A site crowded with charge posed the problem here. The target, an XRE family transcriptional regulator from Streptomyces, presented a largely helical surface on which arginines, aspartates and a glutamate lay alongside a methionine and a tryptophan. Charged groups are comfortable in water, so a binder covering them had to offer new polar partners while also fitting their greasy neighbours.

The target sequence was: MPPQDHPAWLRAERRALGDRIRERRMWRDLTQEKLAERAGVSRDTVQRIERGTNDPRYSDLARIARALDTPLAQLVG

The starting design, an antibody Fv, was: VH: QVQLVQSGAEVKKPGASVKVSCKASGYTFTFHTIHWVRQAPGQGLEWMGRIYPTDGGAKYAPRLQDRVTMTRDTSTSTVYMELSSLRSEDTAVYYCARVVLYDGILILVWGQGTTVTVSS VL: DVVMTQSPLSLPVTLGQPASISCKSSQSLVDDDGDTALNWFQQRPGQSPRRLIYKLSNRDSGVPDRFSGSGSGTDFTLKISRVEAEDVGVYYCMQSLQFKWTFGQGTRLEIK

Structure prediction before any mutation:
């Protein structure tokens, strides 16, 4: 999705996804670095996804969901 | 609107247990953590623990973990906090609070508080 | 765990005068995003706590602009520019860097 095609509803969806990931990470007392380590992604990837500033890869979300011991469906909504 | 309604005041003897309820409404109950905080008379706020209603997973303050249990009933959207082996120092107002992260900001809604008095 | 230490614990103030409350944390509250996870709560007599300030300096909805927060990663201040009668109560700092929240001891503000 090109950056110039960011309608408000899509920005809201990414922000909501990021909030759900952050909430689950904090529930488990993980830093962004520890979550990234468990998921096999970079810390910057976790940070950008949580901020809603990145259009995340499906594989990154799947790895994060597994690291959080949470079904991906609960994160994506 | 989001509301947390707690059970009524309790008077207990030392050694007994108390179970305080916190009924949530106005949001999707299973999506967000509920925390418990207590306040003894003339004292500050003490965090007791939290529960994630989706799976019922809970974590407790180390000072209380041997005596506190938090559970939930998704069919009634209710969280429970049970404190056992009560002592006079457990006399306090007990609050539940729902926590949501929105754009990284902690949004809280508090219950009205439940007074628990432990006296001989 | 993160220890939060408030001063003063008792703060008598004349109506219309400023008030200042200090809070110190045993470790930095700056998170991975560069935000400071420091909150201020007000508890009026007989009421549940109400959040005033989040992320160090942001006022919560409906909080008068006479309340302001400031500080660094370990040293924080809540200021009330002109104390009003309705400001009587206990004020707490709280760290939310972790979901294992810890609170300062509280500062009781009273009108003298």
């Amino acid at each position: 999705m090109p950056p110039q095609d960011h309608p408000a509803w899509l920005r809201a969806e990414r922000r909501a996804l990021g909030d759900r990931i952050r909430e689950r990470r904090m529930w488990r007392d993980l830093t962004q670095e520890k979550l990234a380590e468990r998921a096999g992604v970079s810390r910057d990837t976790v940070q950008r996804i949580e901020r809603g500033t990145n259009d995340p890869r499906y594989s990154d979300l799947a790895r994060i969901a597994r690291a959080l011991d949470t079904p991906l469906a609960q994160l994506v909504g | 609107q989001v509301q947390l309604v707690q059970s009524g005041a309790e008077v207990k003897k030392p050694g007994a247990s108390v179970k305080v309820s916190c009924k949530a409404s106005g949001y999707t109950f299973t999506f967000h953590t509920i925390h418990w905080v207590r306040q003894a008379p003339g004292q500050g706020l003490e965090w007791m623990g939290r529960i994630y209603p989706t799976d019922g997973g809970a974590k407790y303050a180390p000072r209380l973990q041997d005596r506190v249990t938090m559970t939930r009933d998704t069919s009634t959207s209710t969280v429970y906090m049970e404190l056992s082996s009560l002592r006079s120092e457990d006399t306090a107002v007990y609050y539940c609070a729902r926590v949501v992260l929105y754009d990284g900001i902690l949004i809280l809604v508090w219950g009205q508080g439940t007074t628990v008095t432990v006296s001989s | 765990d993160v220890v939060m230490t408030q001063s003063p614990l008792s703060l008598p103030v004349t109506l219309g005068q400023p008030a200042s409350i200090s809070c110190k944390s045993s470790q930095s509250l700056v998170d991975d995003d560069g935000d400071t996870a420091l909150n201020w709560f007000q508890q009026r007599p007989g009421q549940s706590p109400r959040r005033l300030i989040y992320k160090l300096s942001n006022r919560d909805s409906g909080v008068p602009d006479r309340f302001s927060g400031s500080g660094s990663g370990t040293d924080f201040t809540l200021k009330i520019s002109r104390v009003e009668a309705e400001d009587v109560g206990v004020y707490y700092c709280m760290q939310s860097l972790q979901f294992k929240w810890t609170f300062g001891q509280g500062t009781r503000l009273e009108i003298k």

Every structure and binding effect that follows was estimated by computation and would need an experiment to confirm it. The prefixes H: and L: mark the binder's heavy and light chains, target residues carry no prefix, and numbering is sequential along each chain, with no antibody scheme applied.

In the starting model, H:Thr33, H:Arg50, H:Tyr52 and L:Phe99 gathered around the target's Trp27, while H:Leu101 rested on Arg22 and Glu23. Salt bridges joined H:Arg50 and H:Lys59 to Asp29, H:Asp103 to Arg15, and L:Asp33 to Arg22 and Arg51. Each step made one swap in the best design so far and was judged against it.

## Step 1: L:D32S

The swap L:D32S, in CDR-L1, was predicted to be tolerated. The aspartate had leaned on Gln32 and hydrogen-bonded to its backbone. Serine lost that packing but still bonded to Gln32, and its own backbone kept the bond to Gln47. A small neutral side chain apparently sufficed, though with no gain it was not kept.

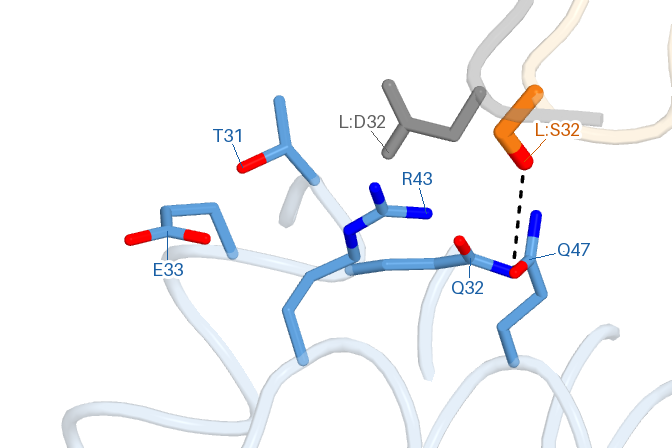
The swap L:D32S, with the old side chain in gray, the new one in orange, and target residues including Gln32, Arg43 and Gln47 in blue. Only one of the repeated predictions is pictured each time, with dashes for its possible hydrogen bonds; some don't hold up in repeat predictions, and the text doesn't count them.

## Step 2: L:F99I

In CDR-L3, L:F99I was predicted to weaken binding. The phenylalanine had lain against Glu23, Met26 and Trp27, whereas the isoleucine variant could not be placed with confidence. A branched side chain probably could not cover that patch as a flat ring did.

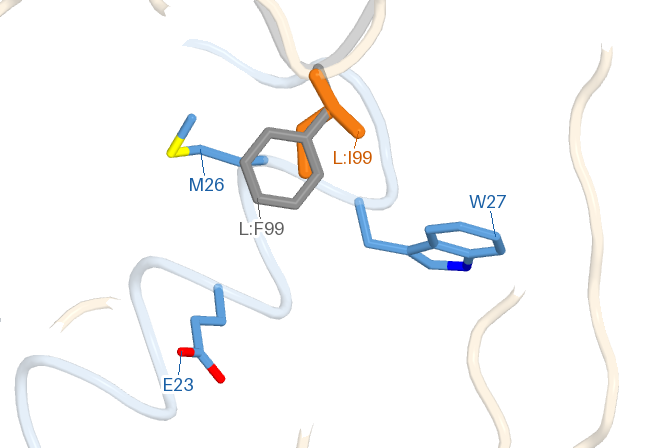
The swap L:F99I beside the target's Glu23, Met26 and Trp27.

## Step 3: H:L101H

With H:L101H, in CDR-H3, the design was expected to be a weaker binder. Leucine had packed against Arg22 and Glu23, whose charged tips sit on hydrocarbon stems. A compact polar ring may have suited those stems less well, but the modelled arrangement was too uncertain to tell.

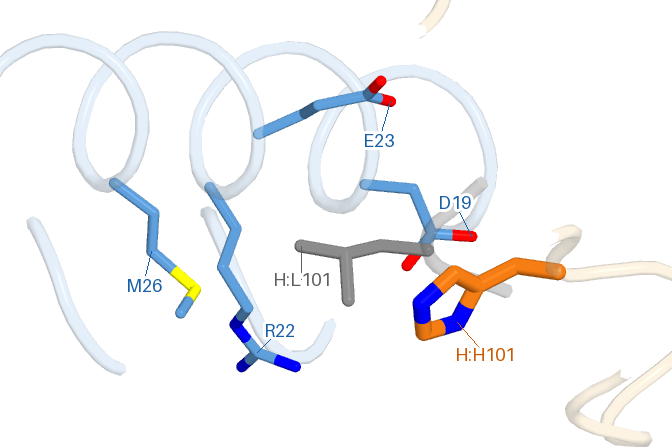
The H:L101H variant laid onto the earlier design's pose, with the target's Asp19, Arg22, Glu23 and Met26.

## Step 4: H:G104W

Further along that loop, H:G104W was predicted to be severely damaging. The glycine backbone had hydrogen-bonded to Asp19, and no reliable placement emerged for tryptophan. Glycine fits tight spaces and allows backbone angles that other residues resist, so the large ring may have crowded the site or distorted the loop.

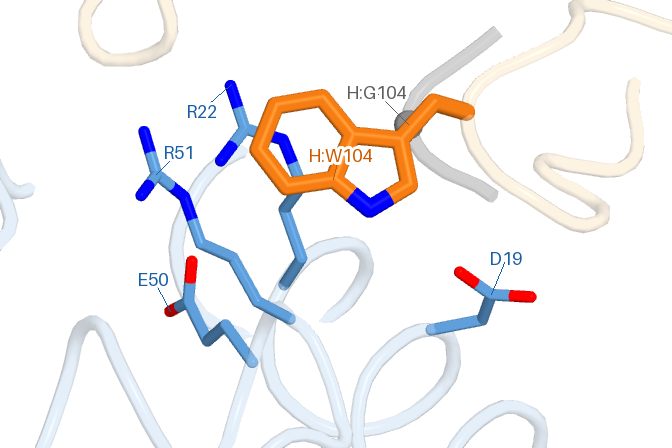
The swap H:G104W among the target's Asp19, Arg22, Glu50 and Arg51.

## Step 5: L:F99V

Back in CDR-L3, L:F99V was predicted to be damaging. Valine's contacts could not be assigned reliably, but it was smaller than the ring that had spanned Glu23, Met26 and Trp27. Together with isoleucine, it suggested that greasiness alone was not enough here, and that reach or aromatic shape mattered.

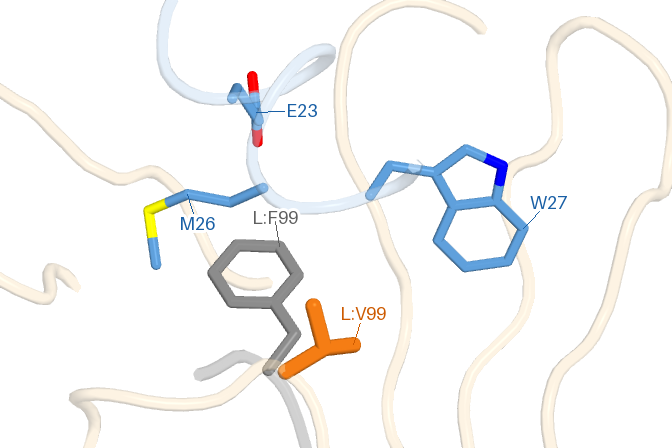
The target's Glu23, Met26 and Trp27 around the swap L:F99V.

## Step 6: H:Y102A

Trimming a CDR-H3 ring with H:Y102A left predicted binding essentially unchanged. Tyrosine had only grazed Asp19, and alanine did the same, so the ring seemed to contribute little. The starting design remained the best design so far.

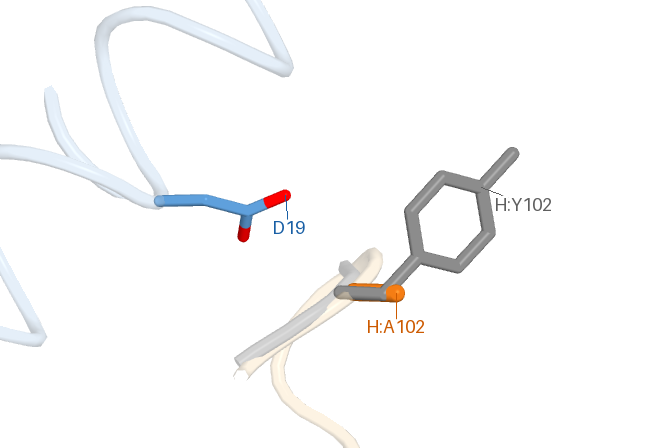
The swap H:Y102A near the target's Asp19.

## Step 7: H:T33H

The CDR-H1 swap H:T33H was expected to give a weaker binder. Threonine had sat against Trp27, while the histidine variant yielded no trustworthy geometry. With several binder side chains already around that tryptophan, there may have been too little room for another ring.

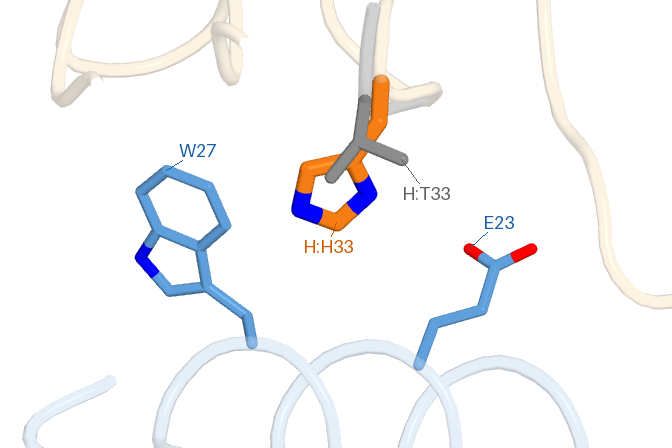
The swap H:T33H with the target's Glu23 and Trp27.

## Step 8: H:G104D

Adding a charge with H:G104D was predicted to weaken binding sharply. Glycine's backbone had bonded to Asp19, but the new contacts were uncertain. Two aspartates could have repelled each other, yet neutral tryptophan had also fared badly, so the likelier common cause was the loss of glycine's small size or flexibility.

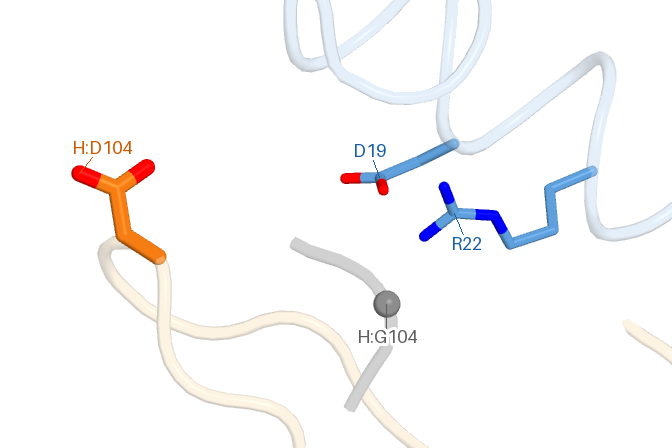
The H:G104D variant laid onto the earlier design's pose, beside the target's Asp19 and Arg22.

## Step 9: H:D55E

In CDR-H2, H:D55E was predicted to be neutral. Neither acid held a lasting contact with the target, so lengthening the side chain by one carbon seemed to offer nothing. The aspartate stayed.

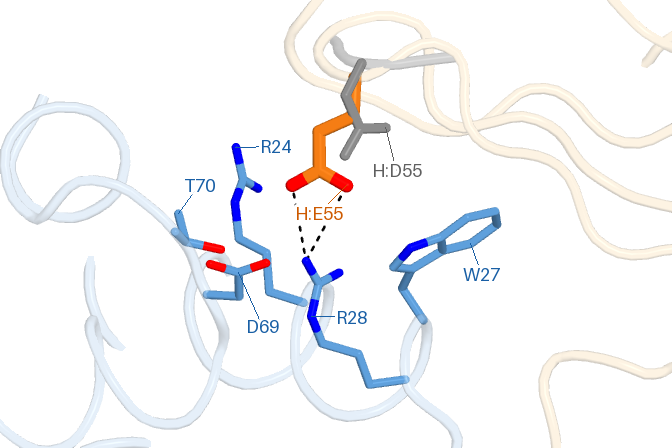
The swap H:D55E, with target residues including Arg24, Trp27 and Arg28.

## Step 10: L:W101F

The CDR-L3 swap L:W101F was predicted to be advantageous. Neither ring touched the target consistently, so the contacts did not explain the gain, although the smaller ring might have let nearby loops settle differently. This variant became the best design so far, and L:Phe101 was carried forward.

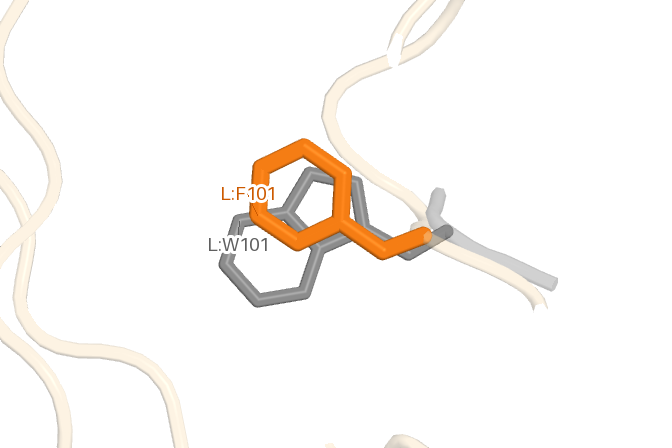
The swap L:W101F, with no target residue close enough to be drawn.

## Step 11: H:Y102W

On that new background, H:Y102W was predicted to weaken binding. Tryptophan merely brushed Asp19, as tyrosine had, which left the cause unclear. Since alanine had been tolerated, the position perhaps had little need for bulk and a limit on how much it could hold. Tyrosine was retained.

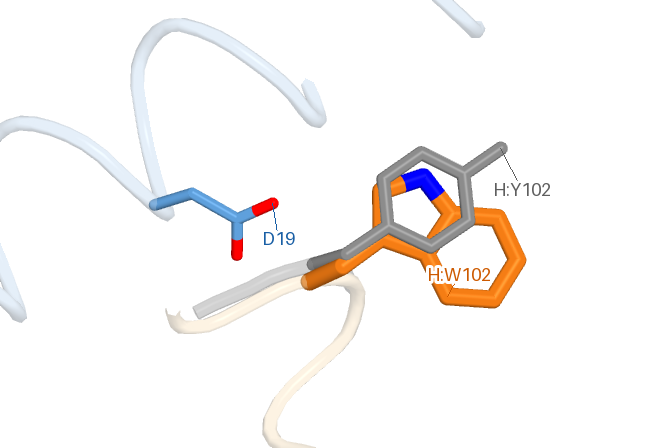
The target's Asp19 next to the swap H:Y102W.

## Step 12: H:L101Y

The design carrying H:L101Y was expected to be a much stronger binder. Where leucine had met only Arg22 and Glu23, tyrosine also reached Asp19 and Met26. Its long, broad side chain probably covered these successive helical turns better than leucine or the smaller histidine could.

Elsewhere, H:His32 gained packing against Glu23, H:Thr33 a hydrogen bond to Glu23, and H:Tyr52 one to Gln74, while H:Asp103 stopped packing against Arg15. Some of the benefit may therefore have come from a wider resettling of the interface. The swap joined L:W101F in the best design so far.

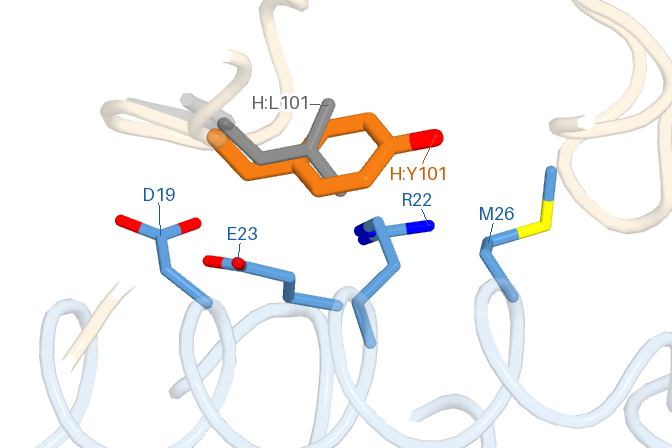
The swap H:L101Y with the target's Asp19, Arg22, Glu23 and Met26.

## Step 13: H:T54G

Removing a CDR-H2 side chain with H:T54G was predicted to strengthen binding. Threonine had hydrogen-bonded to Gln74, which glycine scarcely reached, but the neighbouring H:Asp55 gained a salt bridge with Arg24. A more pliable loop plausibly let that charge pair form, repaying the lost bond. The glycine was carried forward too.

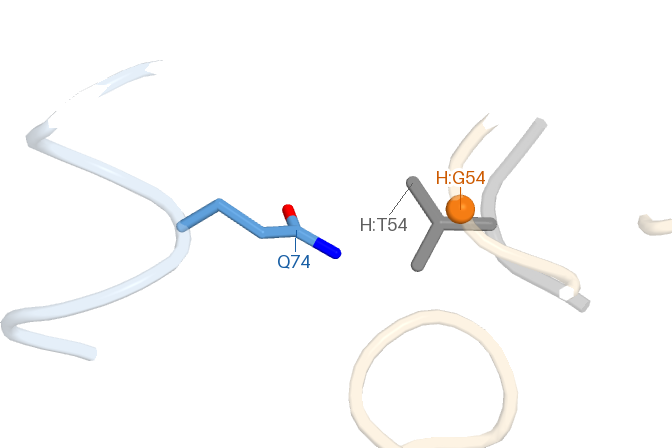
The swap H:T54G near the target's Gln74.

## Step 14: H:Y101Q

The swap H:Y101Q, back in CDR-H3, was predicted to be damaging. Glutamine still lay against Asp19, Arg22 and Glu23 but lost Met26. Meanwhile, L:Asp33 gave up its hydrogen bond to Gln47 and gained packing against Arg51. A slim polar side chain seemed a poor substitute for a ring beside methionine, and tyrosine stayed.

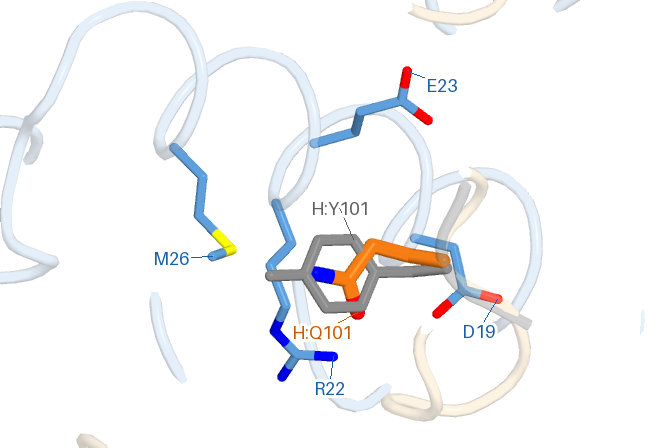
The target's Asp19, Arg22, Glu23 and Met26 around the swap H:Y101Q.

## Step 15: H:R50M

Taking a charge out of CDR-H2 with H:R50M was predicted to be tolerated. Methionine preserved arginine's packing against Trp27 but lost the hydrogen bond to its backbone and the salt bridge with Asp29. Contacts from H:His32 and H:Thr33 to Glu23 also dropped away.

In exchange, H:Lys59 bonded to the Trp27 backbone, H:Phe31 met Arg20, and H:Tyr52 packed against Gln74. Gains and losses apparently balanced, and the swap was not adopted.

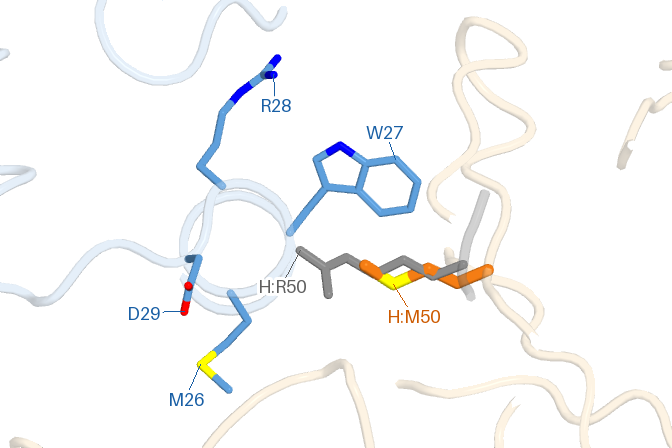
The swap H:R50M with the target's Met26, Trp27, Arg28 and Asp29.

## What the predictions favored

The best design overall combined L:W101F, H:L101Y and H:T54G. Its interface was modelled with confidence, and it was expected to be a far stronger binder than the start.

Its sequence was: VH: QVQLVQSGAEVKKPGASVKVSCKASGYTFTFHTIHWVRQAPGQGLEWMGRIYPGDGGAKYAPRLQDRVTMTRDTSTSTVYMELSSLRSEDTAVYYCARVVYYDGILILVWGQGTTVTVSS VL: DVVMTQSPLSLPVTLGQPASISCKSSQSLVDDDGDTALNWFQQRPGQSPRRLIYKLSNRDSGVPDRFSGSGSGTDFTLKISRVEAEDVGVYYCMQSLQFKFTFGQGTRLEIK

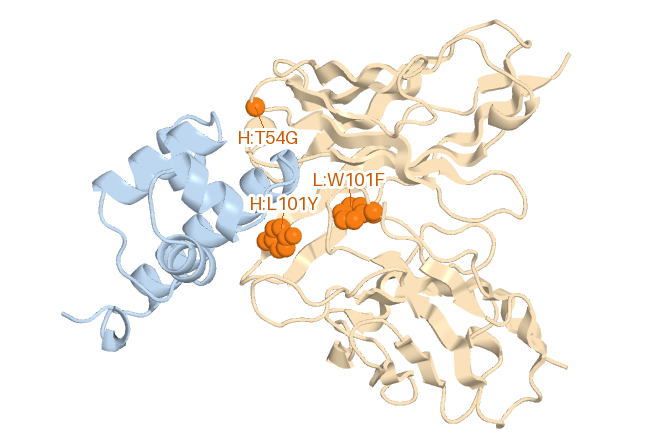
The whole final complex, with the target in pale blue, the binder in pale orange, and the side chains that differ from the start as orange spheres.

So what did this target want? The predictions favored broad aromatic side chains along its helix, with H:Tyr101 over Asp19, Arg22, Glu23 and Met26, and L:Phe99 extending the cover to Trp27. H:Tyr52 and the compact H:Thr33 helped enclose that tryptophan, while H:His32 and H:Thr33 gave Glu23 hydrogen-bond partners.

Around this centre, the favored design matched charge with charge. H:Asp103 paired with Arg15, H:Asp55 with Arg24, L:Asp32 with Arg25, and L:Asp33 with Arg22 and Arg51, while H:Arg50 and H:Lys59 met Asp29. Not every charge appeared essential, since L:D32S and H:R50M were tolerated when tried. Smaller residues were preferred elsewhere: glycine at H:104 and H:54, and phenylalanine over tryptophan at L:101.

The predictions argued most strongly against bulk or an acid in place of H:Gly104. They also disfavored isoleucine or valine at L:99, histidine or glutamine at H:101, histidine at H:33 and tryptophan at H:102. Size seemed to pay where a ring could lie along the helix, and to cost where a loop needed room.